A glutamate sits in a loop just past the end of a helix, offering an antibody both a negative charge and a short carbon chain to lean against. It belongs to our target, a bacterial nucleotide pyrophosphohydrolase. Every structure and outcome below is computed from a model, so treat the effects as plausible but untested.

Target: MKVSEYQNLAARTINPELTNNELEKHALFGMVGEIGEIHSIYQKTYQGHRINPEHLKKELGDLLWFISEFCTASEWTMEEIMQMNIDKLKSRYPEGFDTDNSLHRSEEDI

Starting antibody Fv: VH: QVQLKESGPGLVAPSQSLSITCTVSGFLFIYSFINWVRQPPGKGLEWLGMINFAEYTAYNSALKSRLSISKDNSKSQVFLKMNSLHTDDTARYYCARVYKDYIDYWGQGTTLTVSS VL: DIQMTQSPASLSASVGETVTITCRASGNVGGELAWYQQKQGKSPQLLVYYADNLEDGVPSRFSGSGSGTQYSLKINSLQPEDFGSYYCQHNEDNRLTFGGGTKLEIK

In silico complex, binder last:
């Protein structure tokens, strides 16, 4: 599945009656909520629960859905956001990960 | 460069139907919120309706029974249809992009005259 | 439905004067209010969004203010190019409502 295809399919499940600003807020709240769900999965291991990998994948998918909603509301493609992040990482780690570069960020990254 | 361009018939007789096309370029059309606004000669702005990324539509309640808005993503076009035209429908018709709940780009508008 | 009452309906002023146009909403709009300028024969253009934020390229002599139900557009040191019509606008649930407009004529 291409990223653009995912974003279009995810958009079919967005509440279409919300405004741009309401969609952005809904997406931000949803991202925080999904981070909370993922956190809860790991927190429960201190109570003897096992991590279910399929459950974790589903929560990561829900997080991705909210990121997609935010992009749609902002009229951005997810691809352009991903490319911007890759360009930033290439500036920071031109040869791949290295500890010196992670401690001394270039001004281009900001 | 963001552009919206309206095209329509110019002159239409009363009781006929109007069809106006908005052709857009320079932005990601499939996720956009496109609105229609009209302005009678010498008068203010009147919102007609909108269509969004999901083809959800909302209409001016006073005109709802006569309006239909649709889109074609493959052509980057939005369509306004209005039935049962009256001389009071004489106006300049604009398409406009709503972003973050306000209009940031307007088309040039196209004039419709309803006259016998 | 929120209604926007704009005043005055028309206004004449001299270059260099300061003018204020008001917009009253029938209910609290929470600062979700825009102002548009329309010069004769042209499409409207955004001046102010979210009550008090100037759109890029708008001269600093324009300012928006207000909260709740009462909003204002102020033009300091009026210039000849400022004549035209001004509209406030609110977006409620994807439904746009415009004020009736203010026609500003320069003496």
């Amino acid at each position: 599945m291409k990223v653009s295809e995912y974003q279009n399919l995810a958009a079919r499940t967005i509440n279409p009656e919300l405004t741009n600003n309401e969609l952005e807020k809904h997406a931000l709240f949803g991202m925080v909520g999904e981070i909370g769900e993922i956190h809860s999965i790991y927190q429960k291991t201190y109570q003897g629960h096992r991590i279910n990998p399929e459950h974790l994948k589903k929560e990561l998918g829900d997080l991705l859905w909210f990121i997609s909603e935010f992009c749609t509301a902002s009229e951005w493609t997810m691809e352009e956001i991903m490319q911007m992040n890759i360009d930033k990482l290439k500036s920071r780690y031109p040869e791949g990960f290295d500890t010196d570069n992670s401690l001394h960020r270039s001004e281009e990254d900001i | 460069q963001v552009q919206l361009k309206e095209s329509g018939p110019g002159l239409v007789a009363p009781s006929q139907s109007l069809s106006i096309t908005c052709t857009v370029s320079g932005f990601l059309f499939i996720y956009s919120f496109i609105n229609w606004v009209r302005q009678p000669p010498g008068k203010g702005l009147e919102w007609l309706g909108m269509i969004n990324f999901a083809e959800y539509t909302a209409y001016n309640s006073a005109l709802k029974s006569r309006l239909s808005i649709s889109k074609d993503n493959s052509k980057s076009q939005v369509f306004l249809k209005m039935n049962s035209l009256h001389t009071d429908d004489t106006a300049r018709y604009y398409c406009a992009r709503v972003y973050k709940d306000y209009i940031d780009y307007w088309g040039q508008g196209t004039t419709l005259t309803v006259s016998s | 439905d929120i209604q926007m009452t704009q005043s005055p309906a028309s206004l004449s002023a001299s270059v260099g004067e300061t003018v204020t146009i008001t917009c009253r909403a029938s209910g609290n709009v929470g600062g979700e209010l825009a102002w548009y300028q329309q010069k004769q024969g042209k499409s409207p253009q955004l001046l102010v969004y979210y009550a008090d934020n100037l759109e890029d390229g708008v001269p600093s002599r324009f300012s928006g203010s207000g909260s709740g139900t009462q909003y204002s557009l102020k033009i300091n040191s009026l210039q000849p190019e400022d004549f035209g019509s001004y509209y406030c606008q609110h977006n409620e649930d994807n439904r746009l409502t415009f004020g009736g407009g203010t026609k500003l004529e320069i003496k």

Numbering is sequential along each chain. Antibody residues are labelled VH or VL; unlabelled ones, such as that glutamate, Glu75, are the target's. Each mutant is built on and compared with the running best, initially the starting design.

We begin with VH F27W and F53R. VH Phe27 grazes Glu75, while VH Phe53 rests against Ile14, Leu23 and Thr72. The pair is predicted to impair binding severely. The model finds no reliable pose, so new contacts cannot be read, but a charge plausibly suits this largely hydrophobic patch poorly.

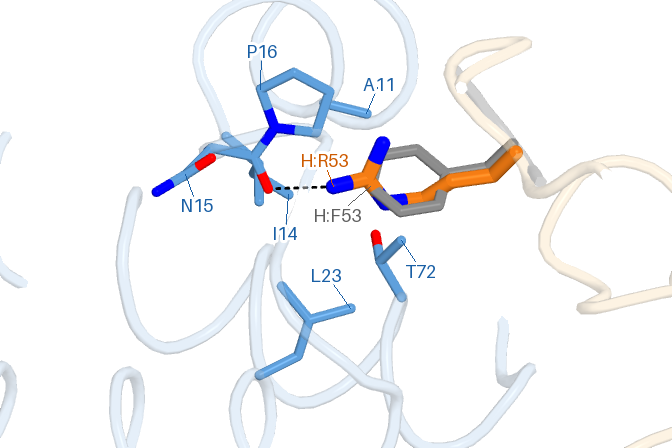
VH F53R near Ile14, Leu23 and Thr72, with the old side chain gray, the new one orange and target residues blue. In every panel, a dashed line is a polar contact in that particular model; the text follows the consensus of the predictions, so the two can differ.

Next come VL E32N and D52S. VL Glu32 brushes Asn21, and VL Asp52 has no stable contact. Predicted binding is essentially unchanged, and the starting design stays. Neither new residue engages the target, suggesting that these peripheral charges matter little.

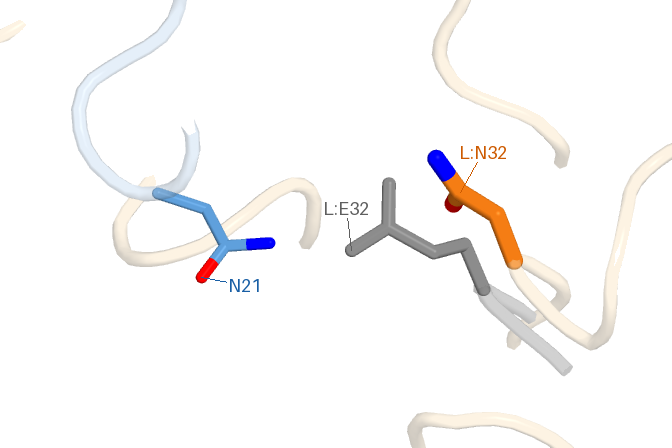
VL E32N beside Asn21.

VH A54K and VL N91H replace residues that just reach Pro16 and Thr19, respectively. This mutant is expected to enhance affinity and becomes the running best. VH Lys54 hydrogen-bonds to the backbone of Ala11, Arg12 and Ile14, where a helix end offers carbonyl oxygens, and VL His91 packs against Thr19. Either could contribute.

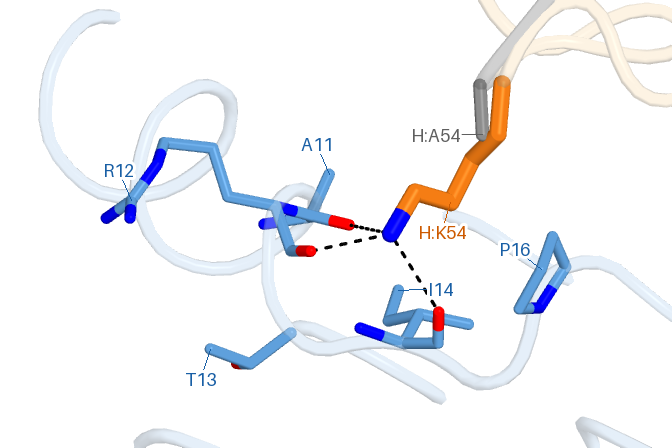
VH A54K with Ala11, Arg12, Ile14 and Pro16.

Now consider VH Y31F and F33H. VH Tyr31 lies against Gln7, Thr72 and Glu75 and hydrogen-bonds to Asn8; VH Phe33 covers Thr19 and Asn20. The combination is predicted to be very harmful. Lacking a hydroxyl, VH Phe31 loses the Asn8 bond, along with its Glu75 contact. VH His33 bonds to Asn20 but leaves Thr19, apparently poor compensation.

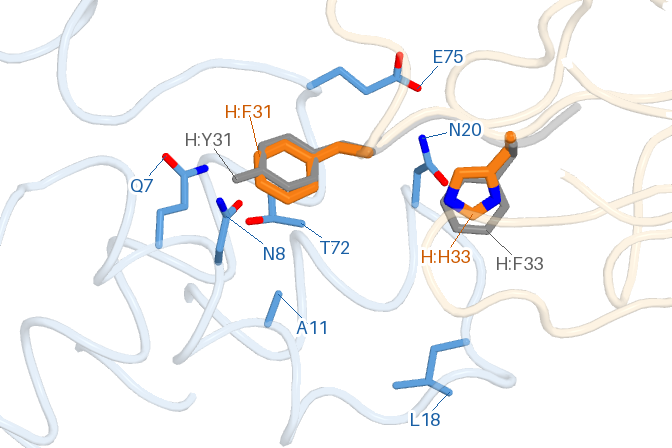
VH Y31F and F33H with Gln7, Asn8, Asn20, Thr72 and Glu75.

VH V98L alters a residue skimming Asn20 and Glu75, and comes with VL D52S, away from the target. Predicted binding is reduced. VH Leu98 makes the same faint contacts, leaving the decline unexplained.

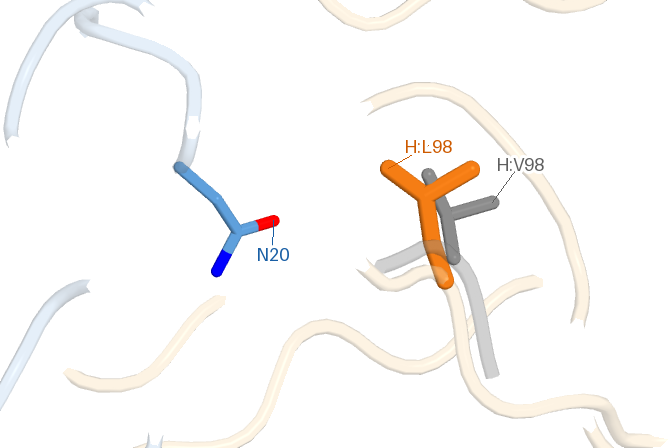
VH V98L beside Asn20.

In VH I30L and R97S, the isoleucine grazes Asn8 and the arginine forms a salt bridge with Glu75. The mutant is expected to reduce affinity. VH Leu30 behaves like its predecessor, but VH Ser97 is short and uncharged, making the lost bridge the likelier cause.

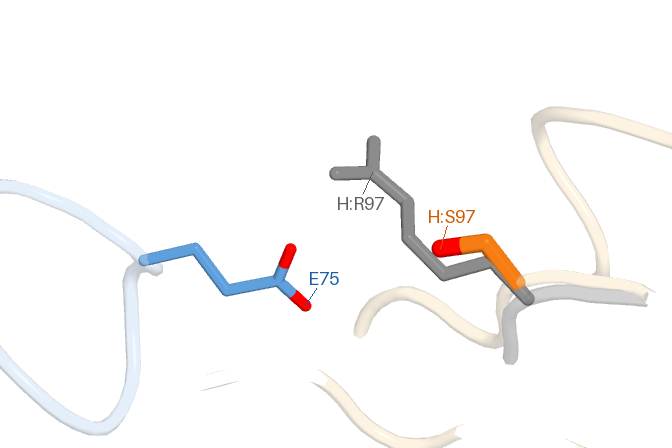
VH R97S beside Glu75.

VH Y102R changes a residue with no lasting target contact, while VL E32N again replaces the glutamate brushing Asn21. Together they are predicted to improve binding, and both are carried forward. Neither new side chain holds the target, but the VH Val98 backbone now bonds to Asn20 and VL Tyr50 to Asn21. The benefit may be indirect, through loop positioning.

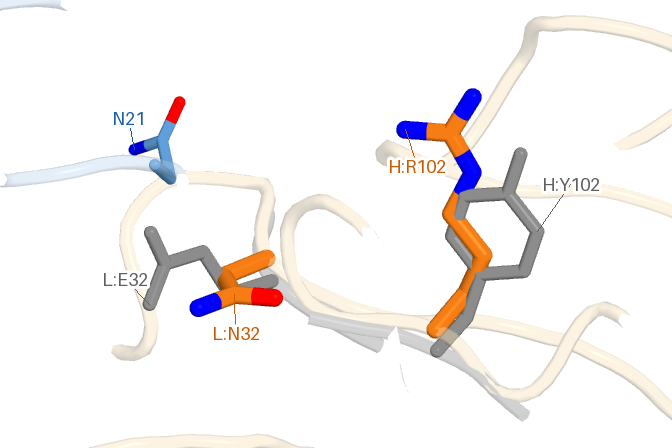
VL E32N and VH Y102R, with Asn21.

VH F33M and Y99W change the ring over Thr19 and Asn20 and a tyrosine that packs against Ser74 and Glu75 while bonding to the Ser74 backbone. Predicted binding is sharply reduced. VH Met33 loses Thr19; VH Trp99 keeps the bond but no longer packs against Ser74. Shape probably matters at one or both positions.

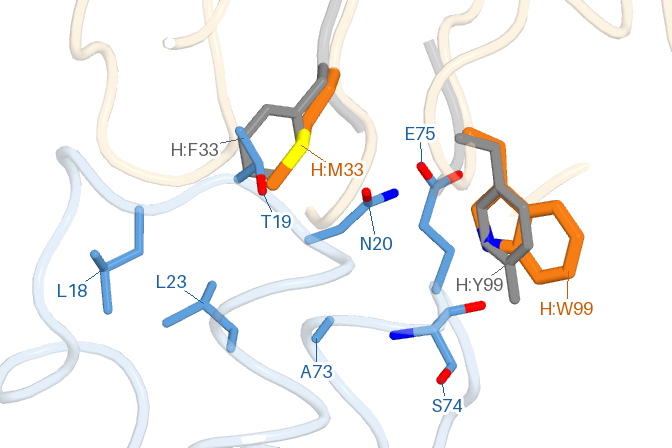
VH F33M and Y99W with Thr19, Asn20, Ser74 and Glu75.

VH K54Q and Y99N replace the lysine at the helix end and the same tyrosine beside Ser74 and Glu75. This is predicted to be harmful. VH Gln54 preserves the backbone bonds with less packing, whereas little VH Asn99 abandons both partners, probably the greater loss.

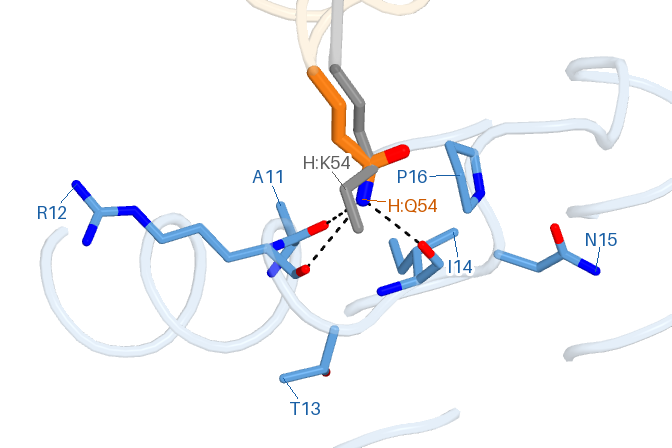
VH K54Q with Ala11, Arg12, Ile14 and Pro16.

VH S32N and R97T both concern Glu75, which the serine skims and the arginine holds by packing and charge. They are predicted to impair binding. VH Asn32 gains a hydrogen bond to Glu75, but VH Thr97 loses contact. A neutral bond nearby seems not to replace the salt bridge.

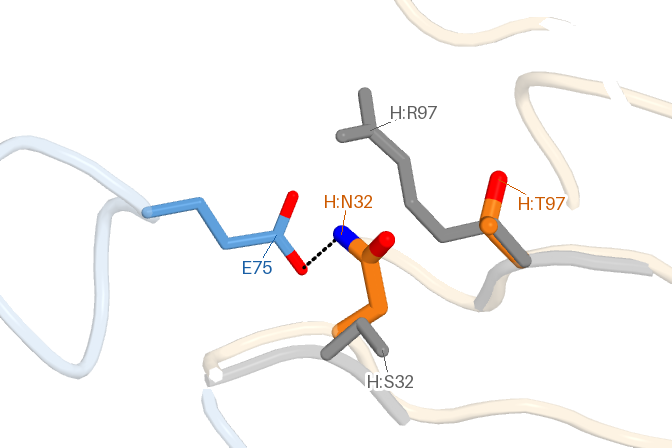
VH S32N and R97T around Glu75.

Turn to VH K100F and VL Y50W. VH Lys100 lies along Asn20 and Asn21, forms a salt bridge with Glu24, and hydrogen-bonds to Ser74 and, through its backbone, Asn20. VL Tyr50 bonds to Asn21. The pair is expected to reduce affinity. VH Phe100 packs broadly but makes none of those bonds, and VL Trp50 disengages. Bulk appears a poor trade for polar partners here.

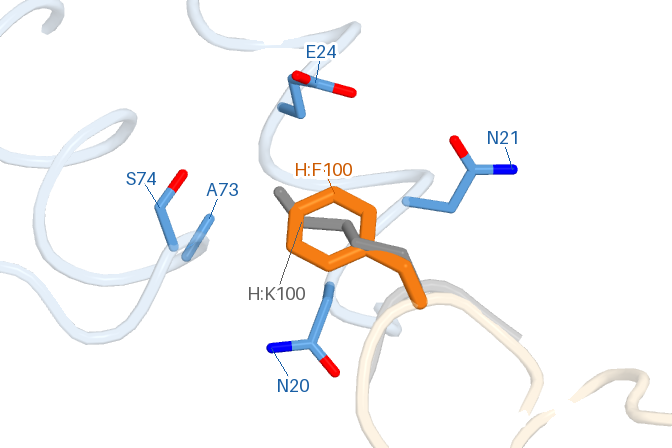
VH K100F with Asn20, Asn21, Glu24, Ala73 and Ser74.

VH S32R and K100Q replace the serine near Glu75 and the lysine paired with Glu24. Predicted binding is greatly reduced. VH Arg32 adds a salt bridge to Glu75, while VH Gln100 offers Glu24 only a neutral hydrogen bond. Several bonds to Ala11, Asn20 and Ser74 vanish, suggesting that relocating the charge unsettles the interface.

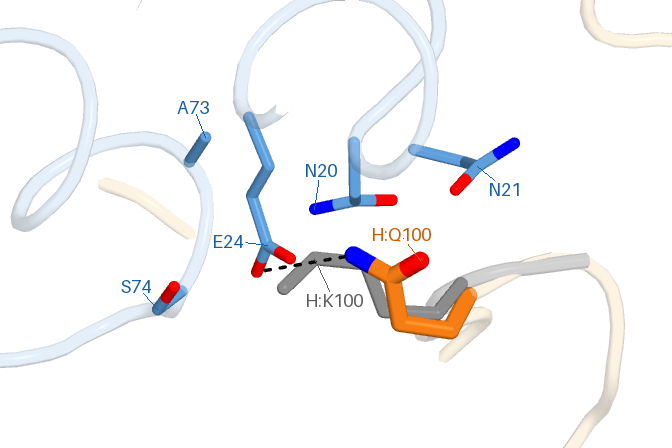
VH K100Q with Asn20, Asn21, Glu24 and Ser74.

With VH I30T and F33W, we change a light touch on Asn8 and the ring covering Thr19 and Asn20. The mutant is predicted to be harmful. VH Thr30 loses contact. VH Trp33 additionally reaches Leu23, but VH Tyr31, Lys54 and Tyr99 each lose a contact, perhaps displaced by the larger ring.

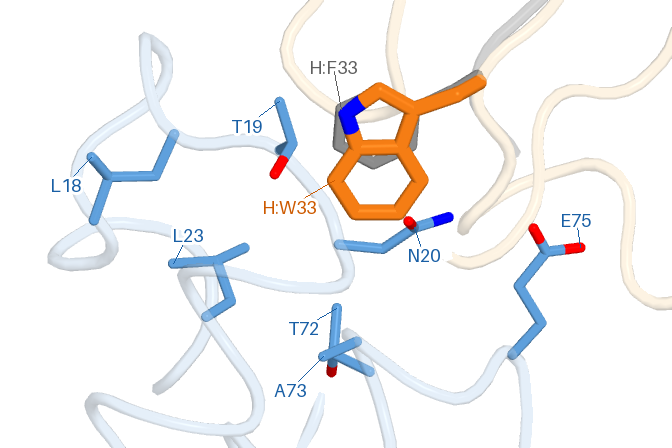
VH F33W with Thr19, Asn20 and Leu23.

VH K54A reverts the lysine bonded to Ala11, Arg12 and Ile14, alongside VH A58V at a position clear of the target. This is predicted to be harmless, with no clear gain, so the running best stands. VH Ala54 retains only Pro16, and VH Val58 makes no steady contact. The lysine's bonds may be worth less than they look, since forming them means shedding water.

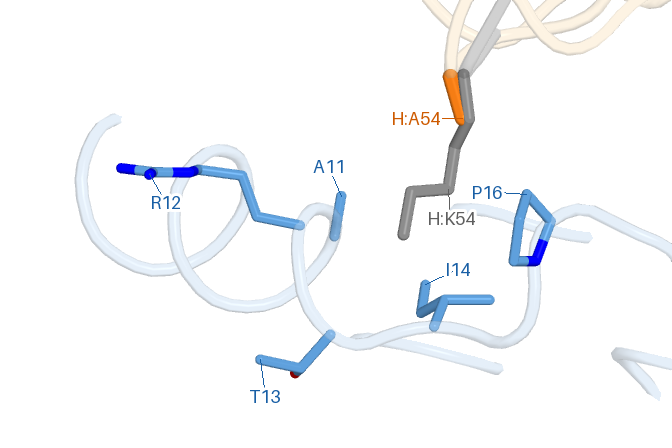
VH K54A with Ala11, Arg12, Ile14 and Pro16.

VH S32N and Y99K alter the serine skimming Glu75 and the tyrosine against Ser74 and Glu75. They are expected to reduce affinity substantially. VH Asn32 packs against Glu75, and VH Lys99 keeps only Ser74. Neighbouring VH Lys100 loses its packing on Asn20, Asn21 and Glu24, possibly because the ring had braced the loop.

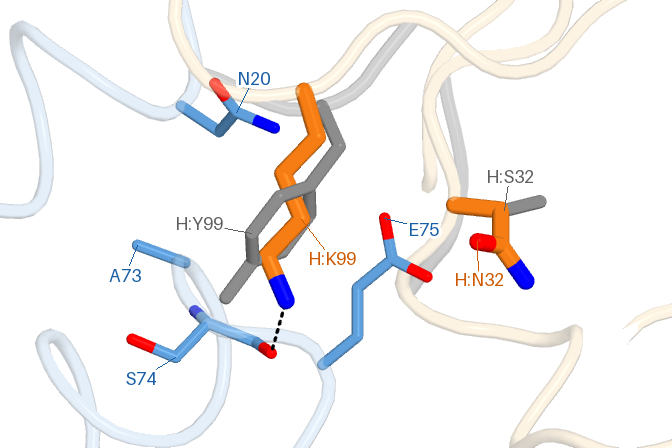
VH S32N and Y99K with Asn20, Ser74 and Glu75.

VH F33R replaces the ring over Thr19 and Asn20, while VH K54A again removes the helix-end lysine. Predicted binding is reduced. VH Arg33 keeps both contacts and bonds to the Leu18 backbone; VH Ala54 merely grazes Pro16. However, VH Arg97 loses its bridge to Glu75. Since VH K54A was tolerated before, the new arginine is the likelier cause.

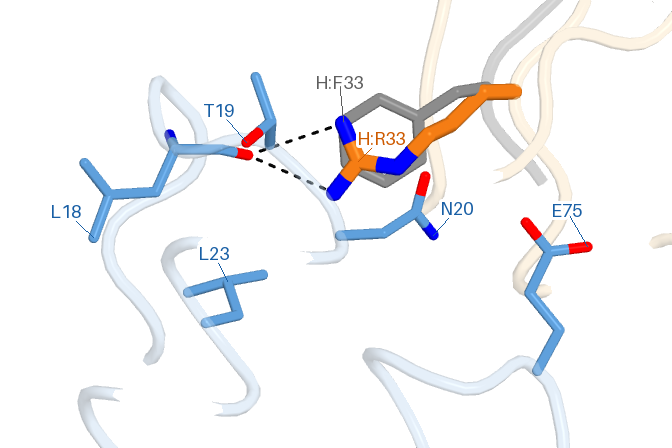
VH F33R with Leu18, Thr19, Asn20 and Glu75.

The overall best carries VH A54K and Y102R with VL E32N and N91H. Its predicted binding is greatly improved over the start, with moderate confidence in the modelled interface.

Final design: VH: QVQLKESGPGLVAPSQSLSITCTVSGFLFIYSFINWVRQPPGKGLEWLGMINFKEYTAYNSALKSRLSISKDNSKSQVFLKMNSLHTDDTARYYCARVYKDRIDYWGQGTTLTVSS VL: DIQMTQSPASLSASVGETVTITCRASGNVGGNLAWYQQKQGKSPQLLVYYADNLEDGVPSRFSGSGSGTQYSLKINSLQPEDFGSYYCQHHEDNRLTFGGGTKLEIK

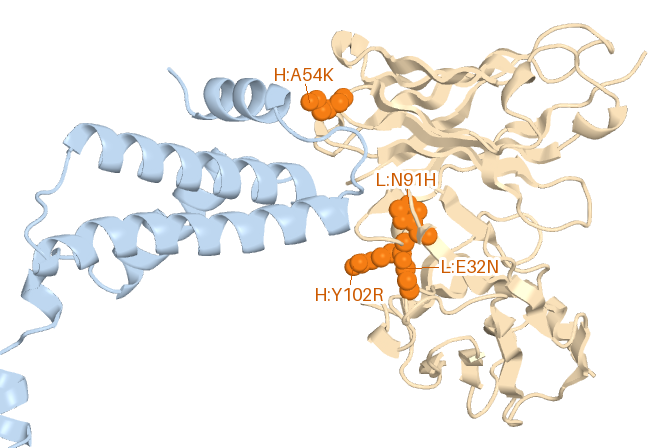
The final complex, with the target pale blue, the antibody pale orange and side chains differing from the start as orange spheres.

What does this target want? Because substitutions came in pairs, individual assignments remain inferences. The predictions favor two well-placed positive charges, VH Arg97 for Glu75 and VH Lys100 for Glu24. They also favor aromatic rings of the original size: VH Phe53 on Ile14, Leu23 and Thr72, VH Phe33 over Thr19 and Asn20, and VH Tyr31 and Tyr99, which combine packing with bonds to Asn8 and the Ser74 backbone. Asn20 and Asn21 appear to suit polar partners, including the VH CDR3 backbone and VL Tyr50. VH position 54 is more forgiving, accepting lysine or alanine.

The predictions argue against neutralizing either salt bridge, resizing those rings or replacing them with charges. Avoid pursuing a new contact at the expense of established ones; the modelled gains come from changes around the edges that leave this core in place.